# Side-chain changes in a minibinder against a bacterial SCP2 domain-containing protein

The target was an SCP2 domain-containing protein from bacteria.

Target sequence: MTYADFFYEIKGKFMGADVSDIHEHLAYQFNIEDEEAGGAFYVEVKDGVLYVEPYEYYDRDAMFISTPEVFRKIAAGEMDPVWAFTTQKLRVEGNIDKALKLNDIIQRKKKEQKKEAKEAKKAEKEAKKAEKEAAKEEKKAEKK

Starting minibinder sequence: SVESMSAREWRREIRRLSREIRRIARGLSGRIRRLIYKVMRKIAKEGLEEQVIFLRGLLEFAEMAQQ

Predicted complex (target, then binder):
């Protein structure tokens, strides 16, 4: 897996988070420790817009150093970054308070995805109910 | 014997680290304090040796948040 392949995968995991209500300027650099996919990218929130770009960010609030696997899990909301730090899977440099705001963004996205899945399940139940009612009406018509 | 002594030493260290982490956390924002306590509860489910290792990592996190 190349850096470019990994970067666009990670960008896809971040892009979709709703940050429109975040007025603070937040900037984070990610350093990827990997022989093949190694490199840096940044995540920025500016004027309620999320940016994920394949460049370093000099005046960043925090920098994260880890492997592609750990970054995938964090971006997907599957691993708590404080847990990752505590278990030495993630190194962090910079402002911890601002680093934790990135976790808020990730948790928000996961919550929205859970809400969407619940709505999809509800729609599926309603569709099955309608299918059963149609089958019931069809059987009723056949008896006449 | 040796493994028995190690378990006692780990439990003592867990208590010591937990006290220090809580002391630092009381001086941190409520948000960071709650995250620390959440992680401590998760650590408590691990084996004794892992709890010591992870509590040392959490102490480092708490110290960074303090600075």

All structures and binding outcomes described here were computed, and none was measured.

## 1. I32->V + Q51->R

When I32->V + Q51->R was assessed, the binder was predicted to perform like the starting design, which remained the template, the best design so far. At position 32 in helix 2, isoleucine and the smaller valine both only grazed target D97 and L100. Neither residue at position 51 engaged the target steadily.

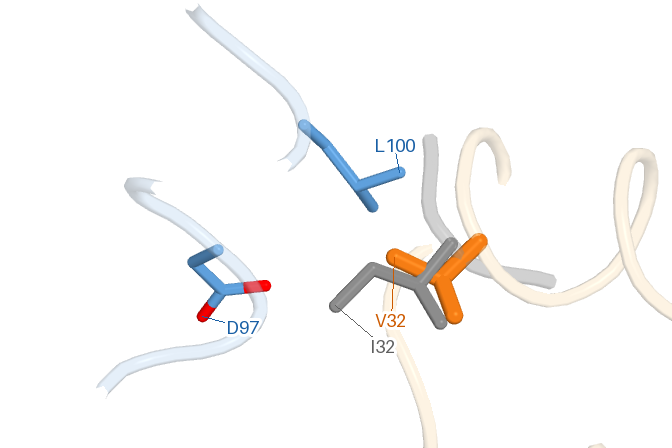
I32->V beside target D97 and L100, with the old side chain in gray, the new one in orange and target residues in blue. Dashes in these pictures mark polar contacts in a single prediction; only those that persist from model to model count as bonds in the text.

## 2. I43->N + L58->H

With I43->N + L58->H, the modelled complex seemed far more loosely bound than the template. I43 in helix 2 had rested against target W83, and L58 in helix 3 had brushed target T86. The candidate could not be placed reliably, perhaps because polar groups disturbed nonpolar packing at the interface or between the binder's helices.

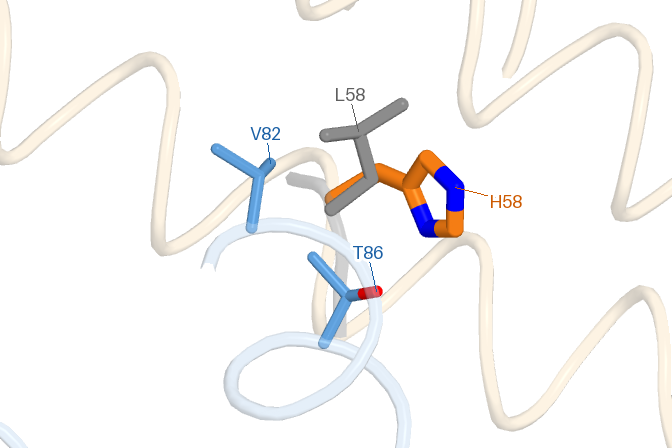
L58->H with target V82 and T86.

## 3. R31->N + F61->D

Here R31->N + F61->D was examined, and predicted binding was greatly diminished. R31 in helix 2 had formed a salt bridge with target D104 and a hydrogen bond to the backbone of target L100. F61 in helix 3 had covered target V82, F85 and I96. No dependable pose emerged. Burying aspartate against those hydrophobic residues is probably costly, although losing the arginine may also have mattered.

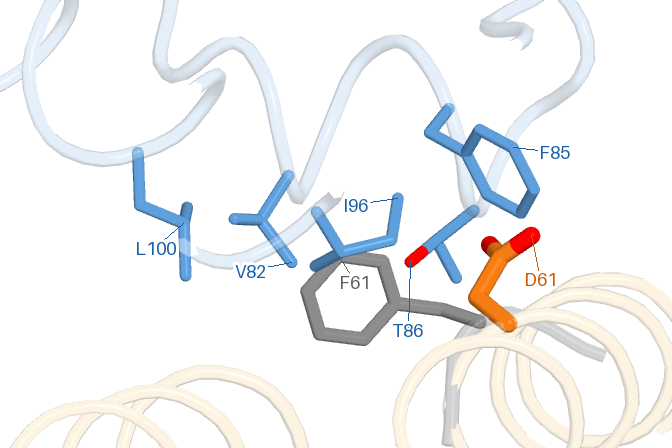
F61->D, laid onto the template's pose, with target V82, F85, I96 and L100.

## 4. S4->G + G57->N

Assessment of S4->G + G57->N gave a binder predicted to outperform the template by far, and it became the new template. Loop position 4 had no lasting target contact before or after. In helix 3, G57 had scarcely reached target F85 and T86, whereas N57 lay against target T86 and Q88 and hydrogen-bonded to the T86 backbone. Binder I43 lost contact with target W83. The new hydrogen bond is a plausible source of the gain, but neither change was tested alone.

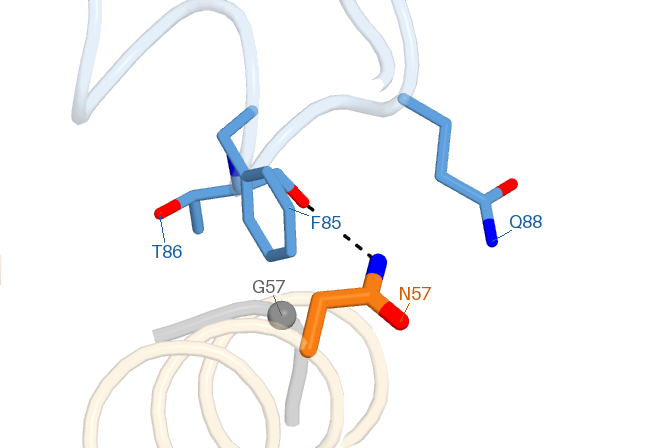
G57->N with target F85, T86 and Q88.

## 5. R31->E + F54->T

With R31->E + F54->T, the predicted complex seemed much more loosely bound. E31 lost the arginine's salt bridge and hydrogen bond, and its negative charge was probably unwelcome near target D104. In helix 3, F54 had spanned target W83, T86 and T87, while the smaller threonine reached only T86. Binder V39, N57 and E60 also lost contacts.

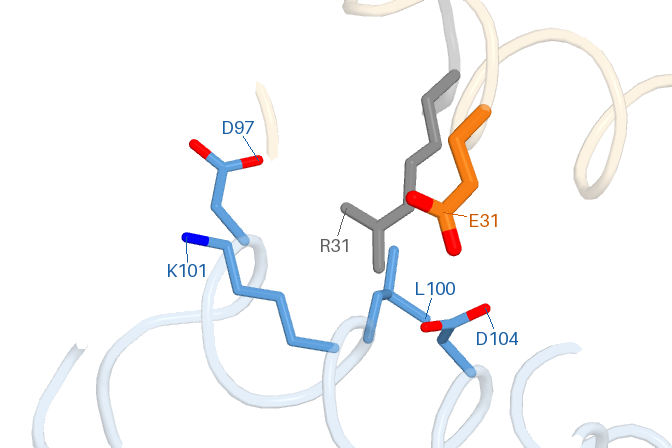
R31->E with target D97, L100, K101 and D104.

## 6. R31->Y + F54->S

The next candidate carried R31->Y + F54->S, and computed binding was sharply diminished. Its position on the target was uncertain, so only the old contacts offered an explanation. Tyrosine lacks the charge that had paired with target D104, and serine offers little of the surface that F54 had presented to target W83.

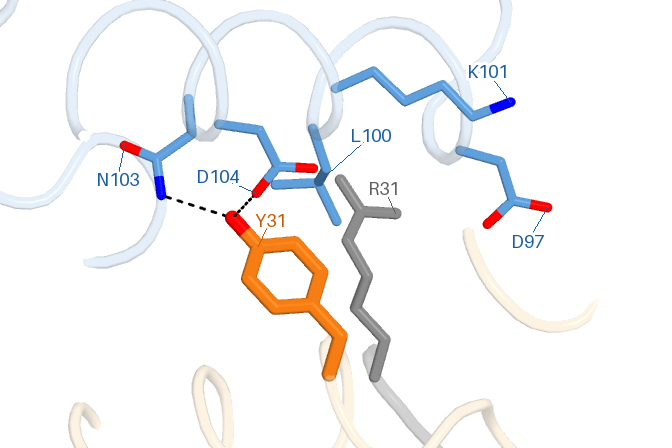
R31->Y with target D97, L100, K101 and D104.

## 7. E49->K + E63->R

When E49->K + E63->R was assessed, the binder was predicted to outperform the template, and both changes were carried forward. Neither helix 3 position held a steady contact with the target before or after, so the contacts did not explain the gain. Reversing these charges may have altered long-range electrostatics or the stability of the helix.

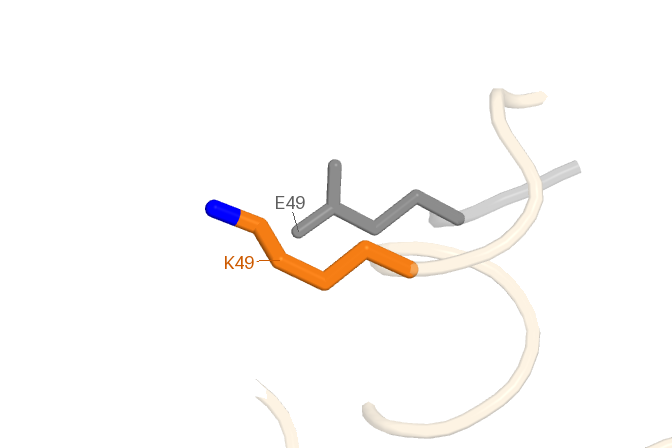
E49->K, with no target residue near enough to be drawn.

## 8. L35->H + V39->M

With L35->H + V39->M, the modelled complex seemed far more loosely bound. In helix 2, H35 kept the leucine's contacts with target V82 and L100 and added a hydrogen bond to target D80. M39 retained target V82 and W83 but exchanged T86 for D80. Binder S29 and R31 gained polar contacts with target D97, while N57 and E60 parted from target Q88 and F85, respectively. The added bonds may not have repaid a poorer fit against this largely nonpolar surface.

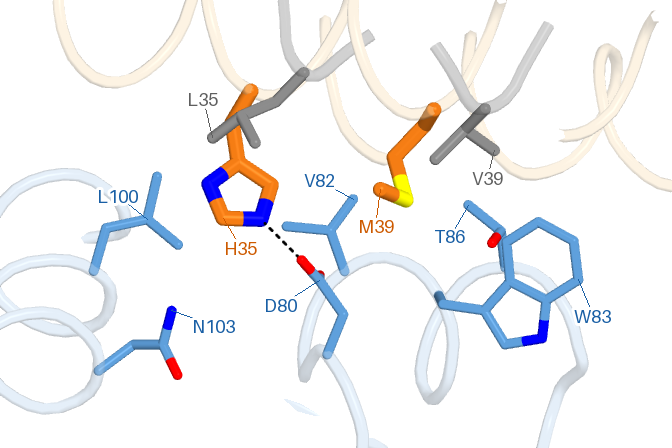
L35->H + V39->M with target D80, V82, W83, T86 and L100.

## 9. N57->T + M64->I

Here N57->T + M64->I was examined, and predicted binding fell steeply. T57 touched target F85 and T86 but lacked the asparagine's backbone hydrogen bond. Further along helix 3, M64 had bridged target F85 and I96, whereas isoleucine met only I96. Both new side chains branch close to the backbone, and they may have lacked the reach or shape these sites required.

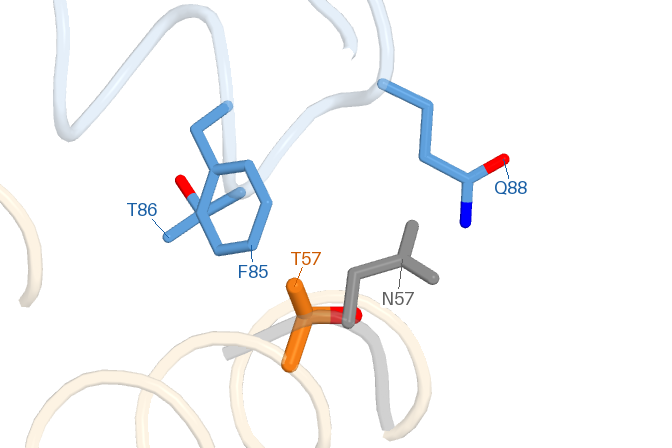
N57->T with target F85, T86 and Q88.

## 10. R31->S + F61->L

Assessed with R31->S + F61->L, the binder was predicted to underperform the template. Serine retained none of the arginine's contacts, and binder K38 lost a salt bridge with target D80. Leucine still lay against target V82, F85 and I96. Keeping a sizeable hydrophobic group there may explain why the loss was milder than with R31->N + F61->D.

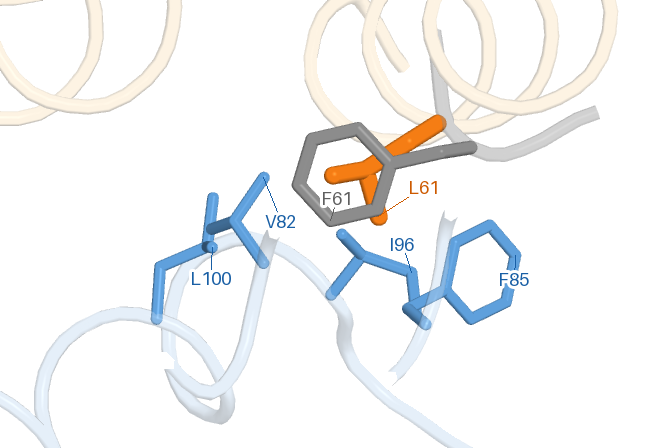
F61->L with target V82, F85, I96 and L100.

## 11. K42->L + F61->A

With K42->L + F61->A, the complex was predicted to be far more loosely bound. K42 in helix 2 had leaned on target W83, but the candidate gave no trustworthy pose from which to read new contacts. Alanine was probably too small to cover the hydrophobic patch beneath F61, though its effect could not be separated from that of K42->L.

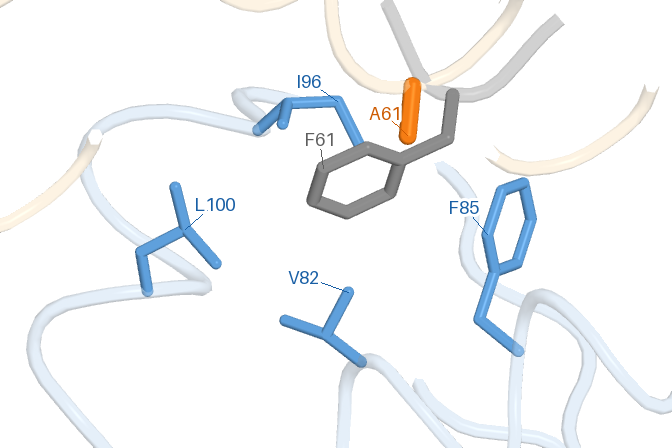
F61->A with target V82, F85, I96 and L100.

## 12. I32->V + L35->A

Here I32->V + L35->A was examined. Predicted binding was enhanced, and the candidate became the template. I32 had contacted target L100, while V32 also reached I96 and D97. A35 largely gave up the leucine's contacts with target V82 and L100. Target D97 gained a hydrogen bond from binder S29 and a salt bridge from R31, although R31 also neared the like-charged target K101, and binder K38, V39 and N57 lost contacts.

Smaller side chains may have let this end of helix 2 settle closer. The unchanged outcome of candidate 1, which also carried I32->V, hinted at a role for L35->A, but the backgrounds differed.

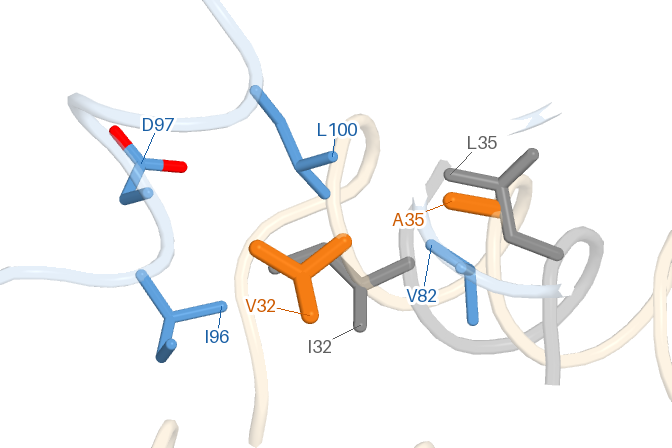
I32->V + L35->A with target V82, I96, D97 and L100.

## 13. M64->L + A65->M

When M64->L + A65->M was assessed, the binder was predicted to fall far short of the template. Like isoleucine earlier, leucine at position 64 kept target I96 but lost F85. M65 extended beyond the alanine's contact with target I96 to D97, which lost its hydrogen bond from binder S29. The extra bulk may have crowded this end of the interface.

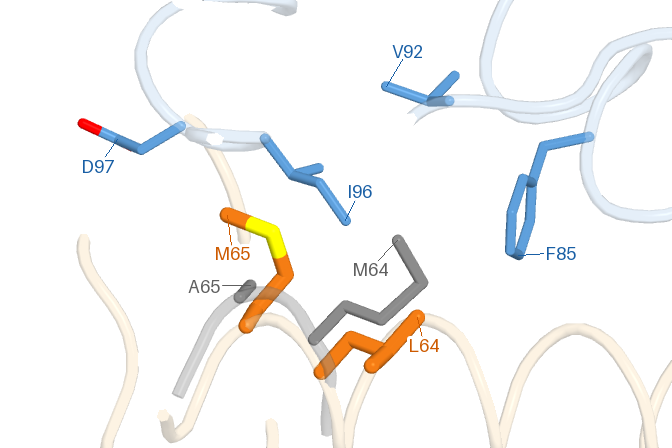
M64->L + A65->M with target F85, V92, I96 and D97.

## 14. V39->K + N57->Q

With V39->K + N57->Q, the computed complex seemed much more loosely bound. K39 added a salt bridge with target D80, but put a long, charged side chain beside target V82 and W83. Q57 touched target T86 and Q88 without the backbone hydrogen bond, suggesting that an extra methylene left its amide poorly placed.

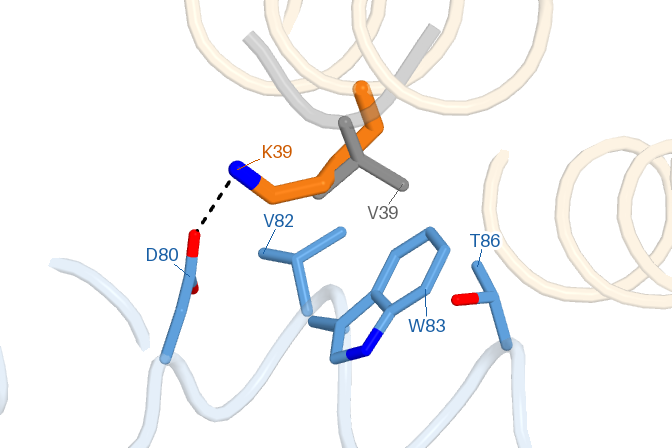
V39->K with target D80, V82, W83 and T86.

## 15. R31->W + V39->L

This candidate carried R31->W + V39->L, and expected binding was greatly diminished. Tryptophan found no stable contact, forfeiting the salt bridges with target D97 and D104, and binder S29 and V32 also parted from D97. L39 still met target V82 and W83, but binder I43 lost W83. Both lost charge pairing and altered packing may have contributed.

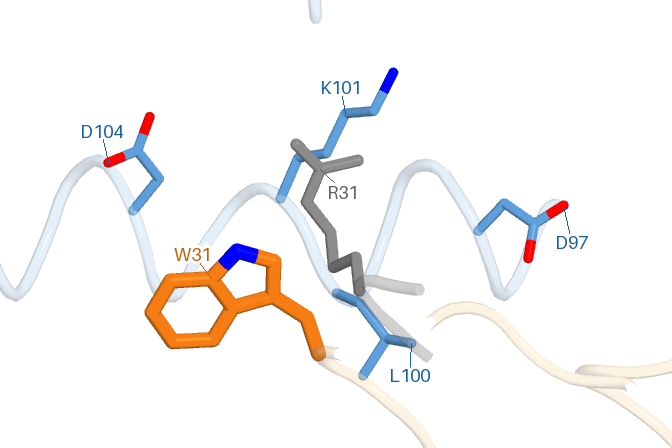
R31->W with target D97, L100, K101 and D104.

## 16. V39->A + E60->S

Assessed with V39->A + E60->S, the binder was predicted to underperform the template by a wide margin. Alanine only skimmed target V82 and W83, where valine had been seated. In helix 3, serine lost the contact that E60 had made with target F85. Both replacements were probably too short to maintain the packing.

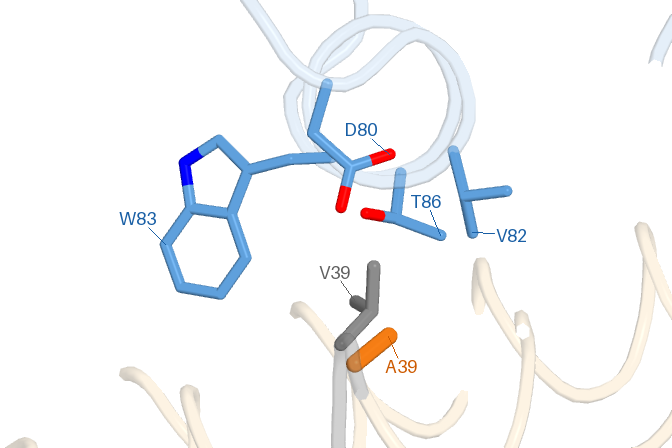
V39->A with target D80, V82, W83 and T86.

## 17. L58->Y + F61->K

With L58->Y + F61->K, the modelled complex seemed far more loosely bound. L58 had rested on target T86, and F61 on target V82, F85 and I96. No reliable arrangement was found for the candidate. Lysine would bring a charge into the hydrophobic patch, and tyrosine may have been too bulky for its site.

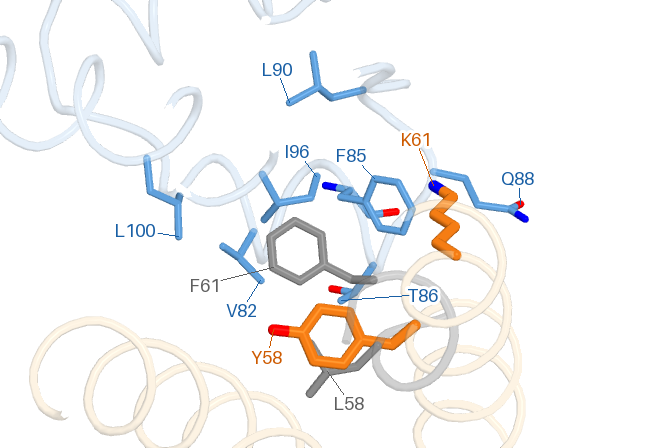
L58->Y + F61->K, laid onto the template's pose, with target V82, F85, T86 and I96.

## The resulting design and the target's preferences

Candidate 12 was the best overall and was predicted to bind far better than the starting design. It carried S4->G + I32->V + L35->A + E49->K + G57->N + E63->R.

Its sequence: SVEGMSAREWRREIRRLSREIRRIARGLSGRVRRAIYKVMRKIAKEGLKEQVIFLRNLLEFARMAQQ

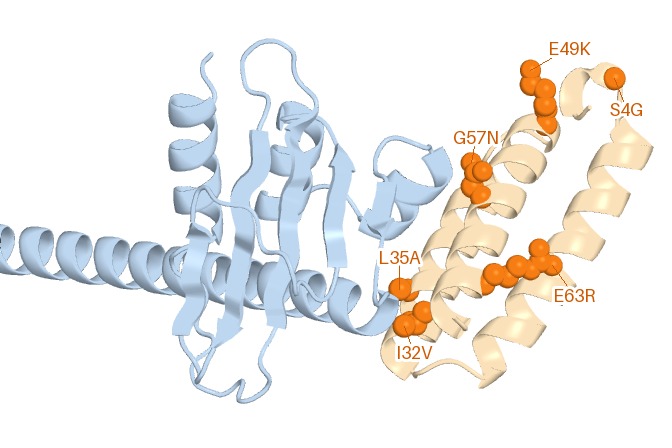
The whole complex, with the target in pale blue, the binder in pale orange and side chains that differ from the start as orange spheres.

Because the changes came in pairs, preferences at single positions remained inferences. On helix 3, the predictions favored a large hydrophobic residue at position 61, preferably phenylalanine, over target V82, F85 and I96. They also favored a flexible methionine at 64 spanning target F85 and I96, a small alanine at 65, and a long side chain at 60 reaching F85. Phenylalanine at 54 covered target W83 and T87, leucine at 58 met T86, and asparagine at 57 hydrogen-bonded to the T86 backbone.

On helix 2, they favored arginine at 31 to pair with target D97 and D104, alongside small nonpolar residues at 32 and 35. A compact valine at 39 suited target V82 and W83, with binder K42, I43 and the loop residue E46 also lying against that tryptophan.

The predictions argued against charged or very small residues at 61, small polar residues at 54, and every replacement tried for R31, V39, N57 or M64. New polar bonds to target D80 did not rescue the candidates that made them.